User: The target is a DUF6953 family protein from Enterobacterales, possibly just one domain of it, and the binder is an antibody Fv.

Target sequence: MPTIDDVAEWMKSELDKSNRLYQETTVYKIKPLFGEVFVYTNANGNFSIDKKVLNKFKKLTGDYVIWE

Starting Fv: VH: EVQLVESGGGLVQPGGSLRLSCAASGFTFSRYPMHWVRQAPGKGLEWVAYINPKDGITYYADSVKGRFTISADTSKNTAYLQMNSLRAEDTAVYYCARDNGDYDDDDSAMAYWGQGTLVTVSS VL: DIQMTQSPSSLSASVGDRVTITCRASQSVFKRLAWYQQKPGKAPKLLIYSVSTLQSGVPSRFSGSRSGTDFTLTISSLQPEDFATYYCQQLFGASITFGQGTKVEIK

Modelled complex:
Amino acid sequence: MPTIDDVAEWMKSELDKSNRLYQETTVYKIKPLFGEVFVYTNANGNFSIDKKVLNKFKKLTGDYVIWE
Amino acid sequence: EVQLVESGGGLVQPGGSLRLSCAASGFTFSRYPMHWVRQAPGKGLEWVAYINPKDGITYYADSVKGRFTISADTSKNTAYLQMNSLRAEDTAVYYCARDNGDYDDDDSAMAYWGQGTLVTVSS
Amino acid sequence: DIQMTQSPSSLSASVGDRVTITCRASQSVFKRLAWYQQKPGKAPKLLIYSVSTLQSGVPSRFSGSRSGTDFTLTISSLQPEDFATYYCQQLFGASITFGQGTKVEIK
């Protein structure tokens, strides 16, 4: 089964291909590829990427990636 | 010592149902995901289902989705596979296997296997 | 689903031979690749996980490697107990898949 690190590594690979990732569109790719455990429904009823995945992704991409 | 013992296999008619059990011992059952993997006679391995007893999250192969249900009873240290609407192509030896870790473990793999239990779906 | 294509489907070899089995993934699985050995009438046995890490108790004549989406299991000097069927497995996707297997037979 996929791990937190697997999803983060996949996100880095996708970023390398496109130079950009948007959380709101990326989350809809994560759920069918890796499963529901890597996404959650936030207080507004929208899907968000699991925080452990985001933390691993930030470590893989370093300081030159900007989050808004 | 980690041990996994499958039971519940047998002969069943097409359209029938069967429940397999995987009795586990020698480890903290609730800490490790469990898999079912099947092997048709003379054929290769096919992954069937996954459960993480920690959070109850499940995954299924497309070939069994909607017909099979994996579950776990942590009070009995036992995983189950409920098989409904059985077909001839479900005929196989069914193994349970323990994963080494879950979503936080990069090195997870099926390190421990039971002996298997045979399911035959035939008229 | 991620398809895992093994080659060859079978091979014949003698004790002492170097044996190489290849598995190709239909997309990147990064390092989430394992190898299993299975003898007739027995459950599979984990040999290698994470491409190249030997499971405890597995002899050092077994090794694994990766080049892109191509993965290789090597037995450096085949022993009588190594005649078996070998499976690769990807664990990257939400649906786990095995290769179709490679049977290693006595020549």

Where does the antibody sit?

Expert: It covers the target's N-terminal M1, P2 and T3, the helix face running from I4 to S13, the helix and loop from P32 to F38, and K52. Antibody residues carry H: or L: for the heavy or light chain, numbered sequentially along each, while target residues have no prefix. All structures and outcomes here are computed predictions, untested by experiment.

User: What does H:Y50G do to the starting design?

Expert: Predicted binding is much weaker. In the parent, meaning the best design so far, this CDR-H2 tyrosine lies against M1. Glycine has no side chain to offer, and the candidate cannot be placed reliably on the target. The ring probably forms a wall around the greasy methionine.

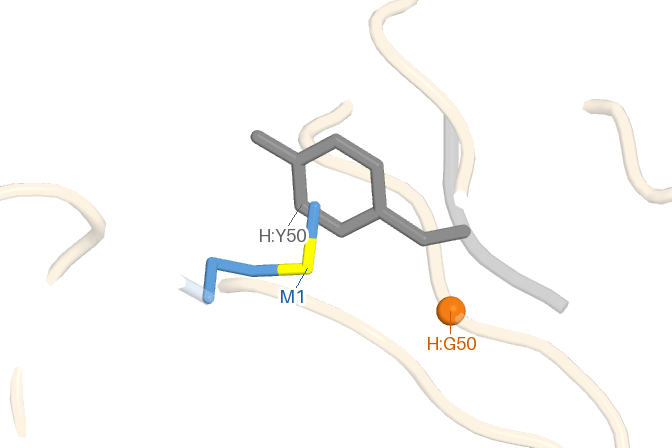
H:Y50G beside M1, with the old side chain in gray, the new one in orange and target residues in blue. Here and below, any dashes link polar atoms that lie close in one sampled model; a bond that most other predictions lack is treated as absent in the text.

User: How about L:R32K, in CDR-L1?

Expert: It weakens predicted binding sharply. The arginine rests against D6, forms a salt bridge with it and hydrogen-bonds to the M1 backbone. Lysine keeps the charge, yet no dependable complex emerges. Its single amine may be unable to bridge both partners as arginine's broad guanidinium group does.

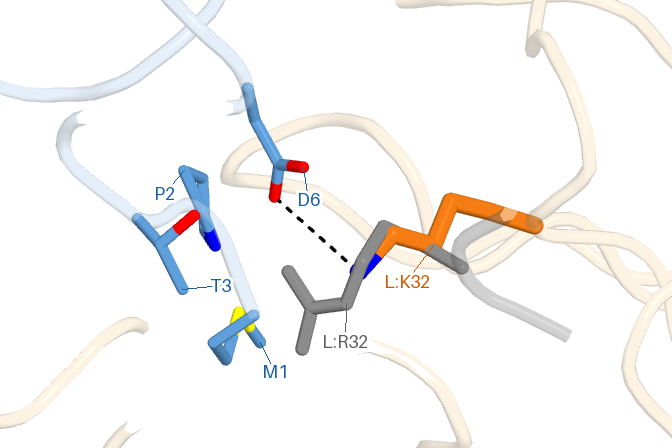
L:R32K with target residues M1, P2, T3 and D6.

User: And L:F30N, in the same loop?

Expert: This candidate is also predicted to bind far more weakly. The phenylalanine lies across E9, W10 and S13 on the target helix, whereas with asparagine the binding arrangement is uncertain. A small polar amide is likely a poor cover for a surface that includes tryptophan.

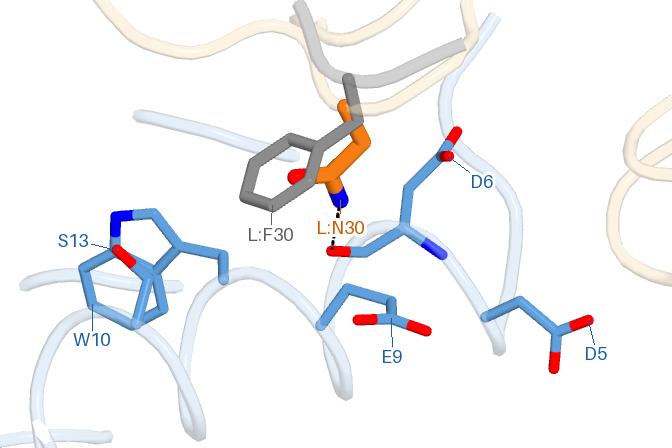
L:F30N with target residues D5, D6, E9, W10 and S13.

User: What happens with L:R32A?

Expert: Predicted binding falls steeply. Alanine can supply neither the salt bridge to D6 nor the hydrogen bond to M1, and the model finds no convincing placement. Together with the lysine result, this suggests that arginine's shape matters along with its charge.

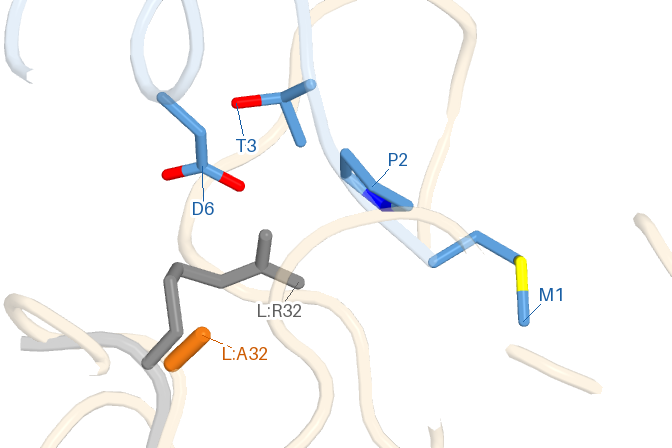
L:R32A laid onto the parent's pose, with M1, P2, T3 and D6.

User: What about H:Y103Q, in CDR-H3?

Expert: Binding is predicted to be weaker. The tyrosine leans on V37 and F38 while its backbone hydrogen-bonds to that of I4. Glutamine keeps no consistent contact, and the neighboring salt bridge from H:D104 to K52 disappears too. The ring plausibly anchors the loop on that hydrophobic patch, holding the polar contacts in line.

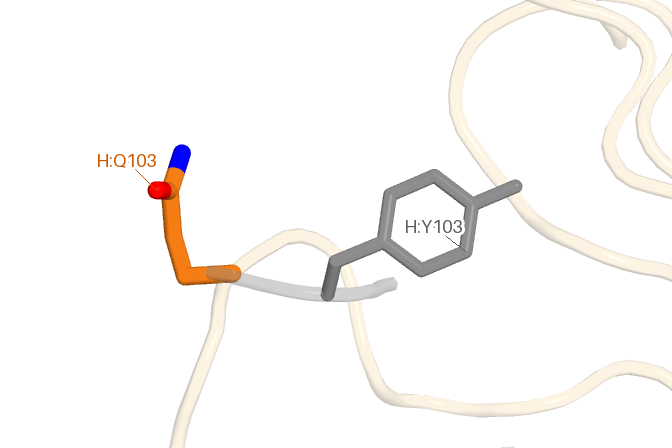
H:Y103Q, with the old binder laid onto the new pose and no target residue close enough to draw.

User: How does L:L91N fare?

Expert: Its predicted binding is weaker. Leucine and asparagine at this CDR-L3 position both only graze M1, P2 and D6, so the contacts don't explain the loss. The leucine may help support the surrounding loops.

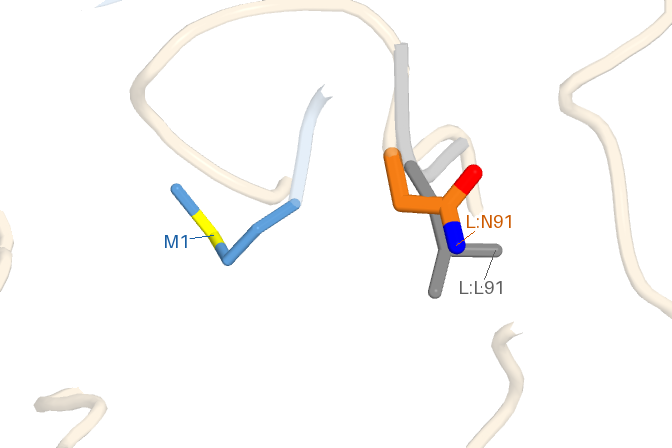
L:L91N beside target residue M1.

User: And L:S95M, further along CDR-L3?

Expert: Weaker predicted binding follows here too. Serine just brushes M1, and methionine finds no lasting partner on the target. Its extra hydrophobic bulk adds no contact, though so small a change at the interface leaves the cause unclear.

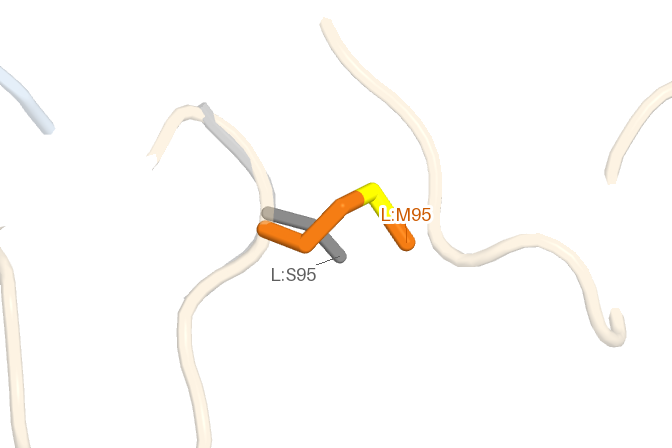
L:S95M, with no target residue near enough to show.

User: What comes of H:Y59N, in CDR-H2?

Expert: A large drop in predicted binding. The tyrosine sits against M1 and G35 and hydrogen-bonds to the F34 backbone. Asparagine can also form hydrogen bonds, but it is shorter and has no ring, which may be why this candidate lacks a trustworthy pose.

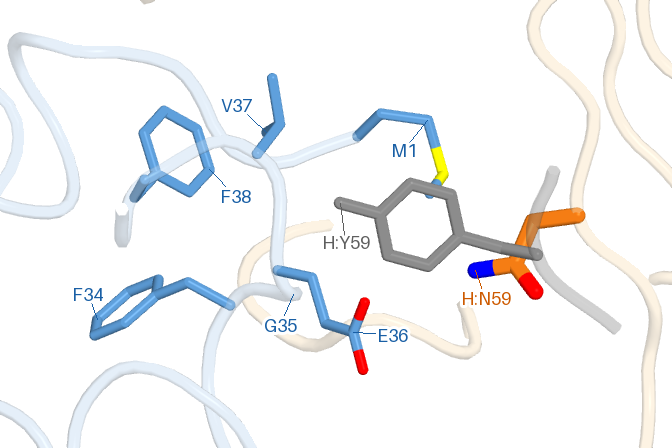
H:Y59N with target residues M1 and F34 through F38.

User: What does the pair H:S108N/L:G93A do?

Expert: Predicted binding is stronger, and this candidate becomes the parent. In CDR-H3, the serine only skims M1 and T3, while asparagine hydrogen-bonds to the M1 backbone. In CDR-L3, alanine stays in light contact with P2 and L33 but loses glycine's faint touch on M1.

Nearby, H:H35 now presses on M1 and L:A94 on P2, while H:W47 loses its packing on M1 and H:Y59 its hydrogen bond to F34. A better-seated N-terminus could explain the gain, but neither mutation can be credited alone.

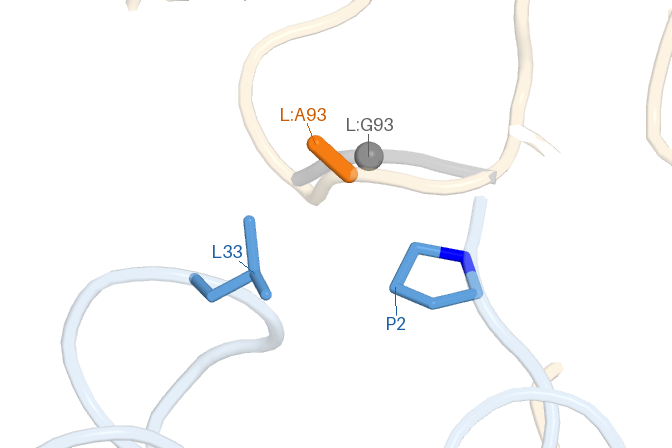
L:G93A with target residues P2 and L33.

User: On that parent, how does H:D99L/H:D106R do?

Expert: It is predicted to bind much more weakly. H:D106 lies against D5, like charge beside like, and arginine keeps that contact while adding salt bridges to D6 and E9. Leucine loses the marginal contact that H:D99 has with M1.

H:Y59 regains its bond to F34 and L:I2 meets L33, but H:H35 comes off M1, and H:Y103 loses both its backbone bond to I4 and its hold on V37. These losses may outweigh the attractive charge pairing, although either CDR-H3 mutation could be responsible.

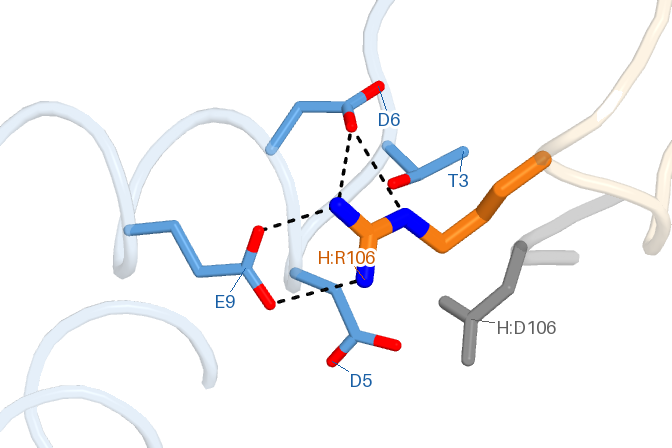
H:D106R with target residues T3, D5, D6 and E9.

User: What about L:I96L, in CDR-L3?

Expert: This strengthens predicted binding and is carried forward. Both side chains nestle against M1, so the contacts alone don't show why. Leucine branches farther from the backbone and may fit the methionine more comfortably.

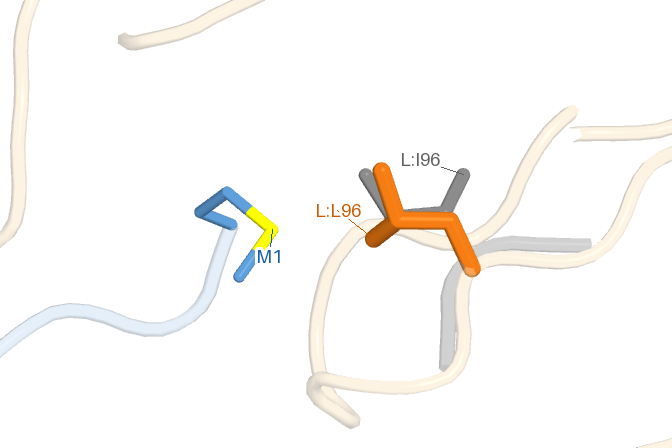
L:I96L beside target residue M1.

User: And H:I57Y, in CDR-H2?

Expert: Binding is predicted to be stronger again, making this the new parent. Isoleucine has no stable contact with the target, whereas tyrosine reaches E36 and V37. The longer, flat side chain appears to extend the interface over that loop.

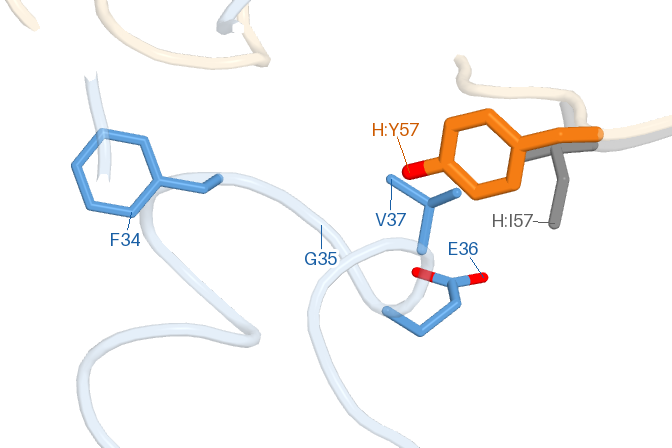
H:I57Y with target residues F34, G35, E36 and V37.

User: What is the effect of H:Y59F?

Expert: Predicted binding is essentially unchanged, so the parent stays. Tyrosine's packing on M1 and G35 loosens to a glancing touch with phenylalanine. The hydrogen bond to F34 is already absent in this parent, so the hydroxyl may have little to contribute. Set beside the earlier asparagine, this points to the ring as the useful part.

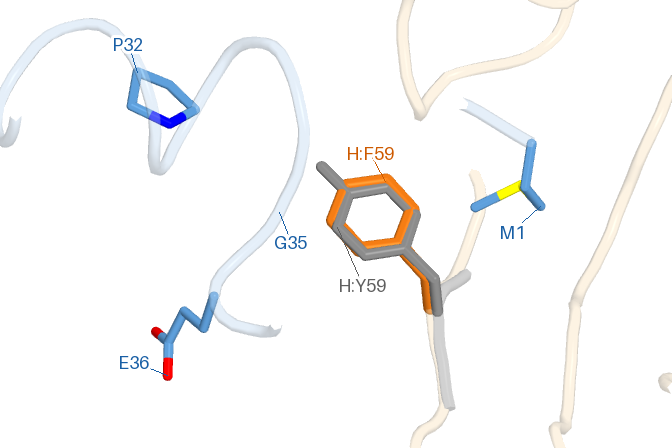
H:Y59F with target residues M1, P32, G35 and E36.

User: How about H:D102L/L:L91V?

Expert: The pair greatly weakens predicted binding, leaving no reliable pose. In the parent, H:D102 in CDR-H3 hardly meets T3, and L:L91 has only its slight contacts with M1, P2 and D6. Disturbed loop shape is a possible cause, but the two mutations' effects can't be separated.

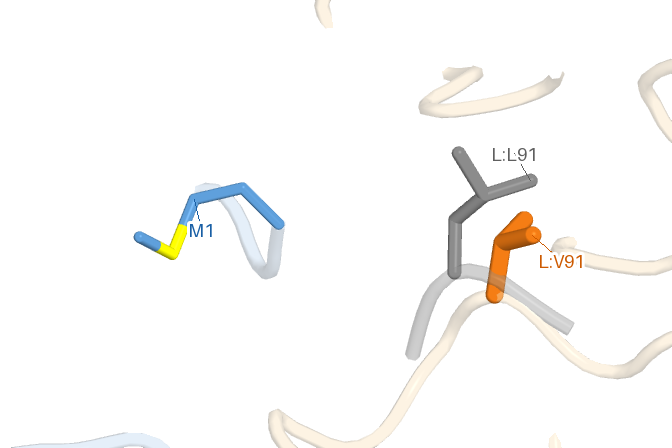
L:L91V beside target residue M1.

User: And L:L91W by itself?

Expert: Much weaker binding is predicted, and the leucine's light contacts give way to an uncertain complex. Tryptophan may crowd the space beside M1. Since candidates with polar, smaller and larger replacements all lose ground, this position seems to need a close fit, though the valine evidence is confounded by its partner mutation.

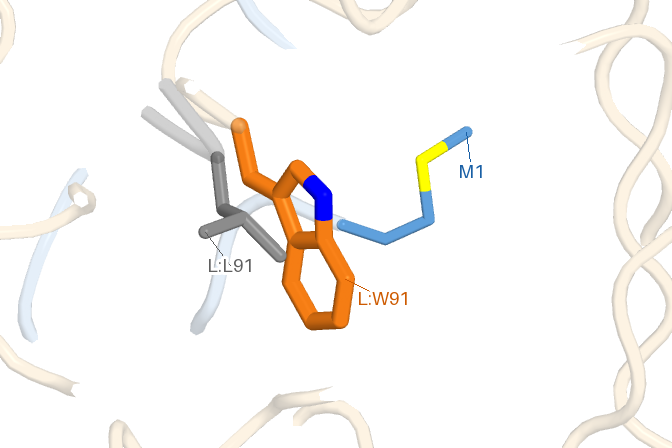
L:L91W beside target residue M1.

User: What does H:D105E do, in CDR-H3?

Expert: It leaves predicted binding about where it is, and the parent is retained. Either acid only brushes T3, although H:D106 stops packing on D5. This peripheral position apparently has room for a longer side chain of the same charge.

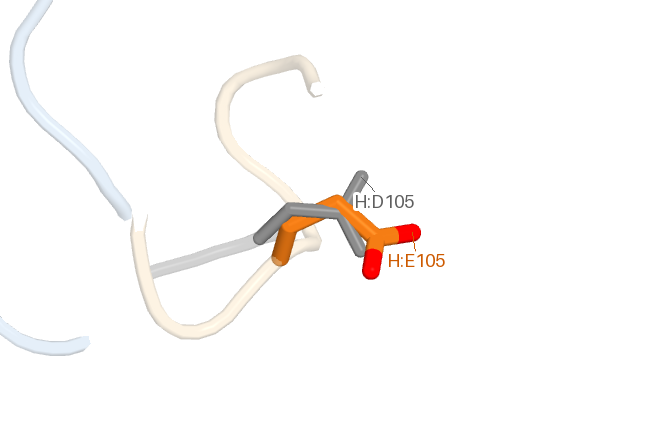
H:D105E, with no target residue within drawing distance.

User: And L:F92L, in CDR-L3?

Expert: Predicted binding holds roughly level, so the mutation is not kept. Phenylalanine rests on D6, W10 and F34, and leucine retains D6 and F34 but not W10. Meanwhile H:N108 gains packing on M1 and H:D106 loses it on D5. A smaller hydrophobic side chain seems sufficient here.

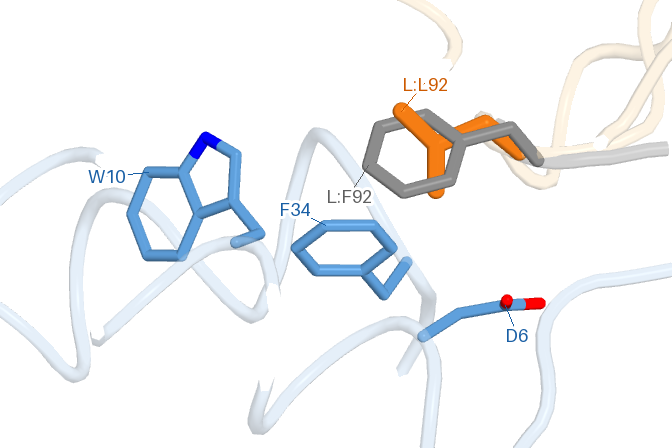
L:F92L with target residues D6, W10 and F34.

User: Which design is best overall?

Expert: The one carrying H:I57Y/H:S108N/L:G93A/L:I96L. Its predicted binding is far stronger than the starting design's, and its interface is modelled with confidence.

Final Fv: VH: EVQLVESGGGLVQPGGSLRLSCAASGFTFSRYPMHWVRQAPGKGLEWVAYINPKDGYTYYADSVKGRFTISADTSKNTAYLQMNSLRAEDTAVYYCARDNGDYDDDDNAMAYWGQGTLVTVSS VL: DIQMTQSPSSLSASVGDRVTITCRASQSVFKRLAWYQQKPGKAPKLLIYSVSTLQSGVPSRFSGSRSGTDFTLTISSLQPEDFATYYCQQLFAASLTFGQGTKVEIK

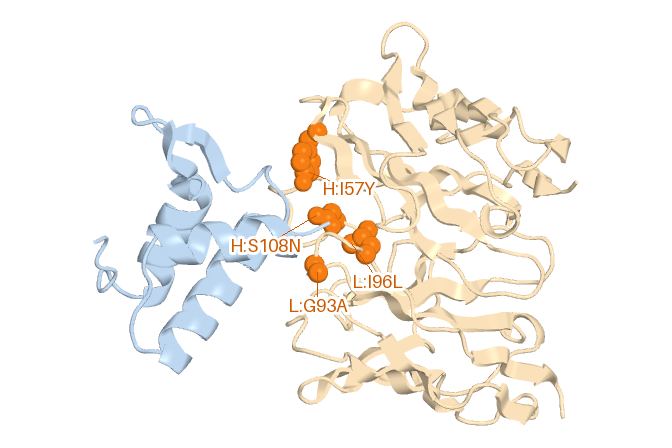
The whole final complex, with the target in pale blue, the binder in pale orange and side chains that differ from the start as orange spheres.

User: So what does this target want from a binder?

Expert: The predictions favor enclosing M1, with aromatic rings at H:50 and H:59, leucine at L:96 and H:H35 alongside. The M1 backbone takes hydrogen bonds from L:R32, which also pairs with D6, and from H:N108, whose benefit is seen only together with L:A93.

Around that center, they favor broad side chains on the target's exposed patches: L:F30 over the W10 helix face, H:Y103 on V37 and F38, and H:Y57 on E36 and V37. Either phenylalanine or leucine serves at L:92 against F34. The best design also keeps backbone hydrogen bonds from H:Y103 to I4 and L:A94 to L33, plus the salt bridge from H:D104 to K52.

The predictions argue against trading the rings at H:50, H:59, H:103 and L:30 for glycine or polar amides, treating lysine as a stand-in for L:R32, or putting methionine at L:95. They favor keeping L:L91 despite its slight contact, and they caution against pursuing new salt bridges on the acidic helix at the expense of the hold on M1, I4 and V37.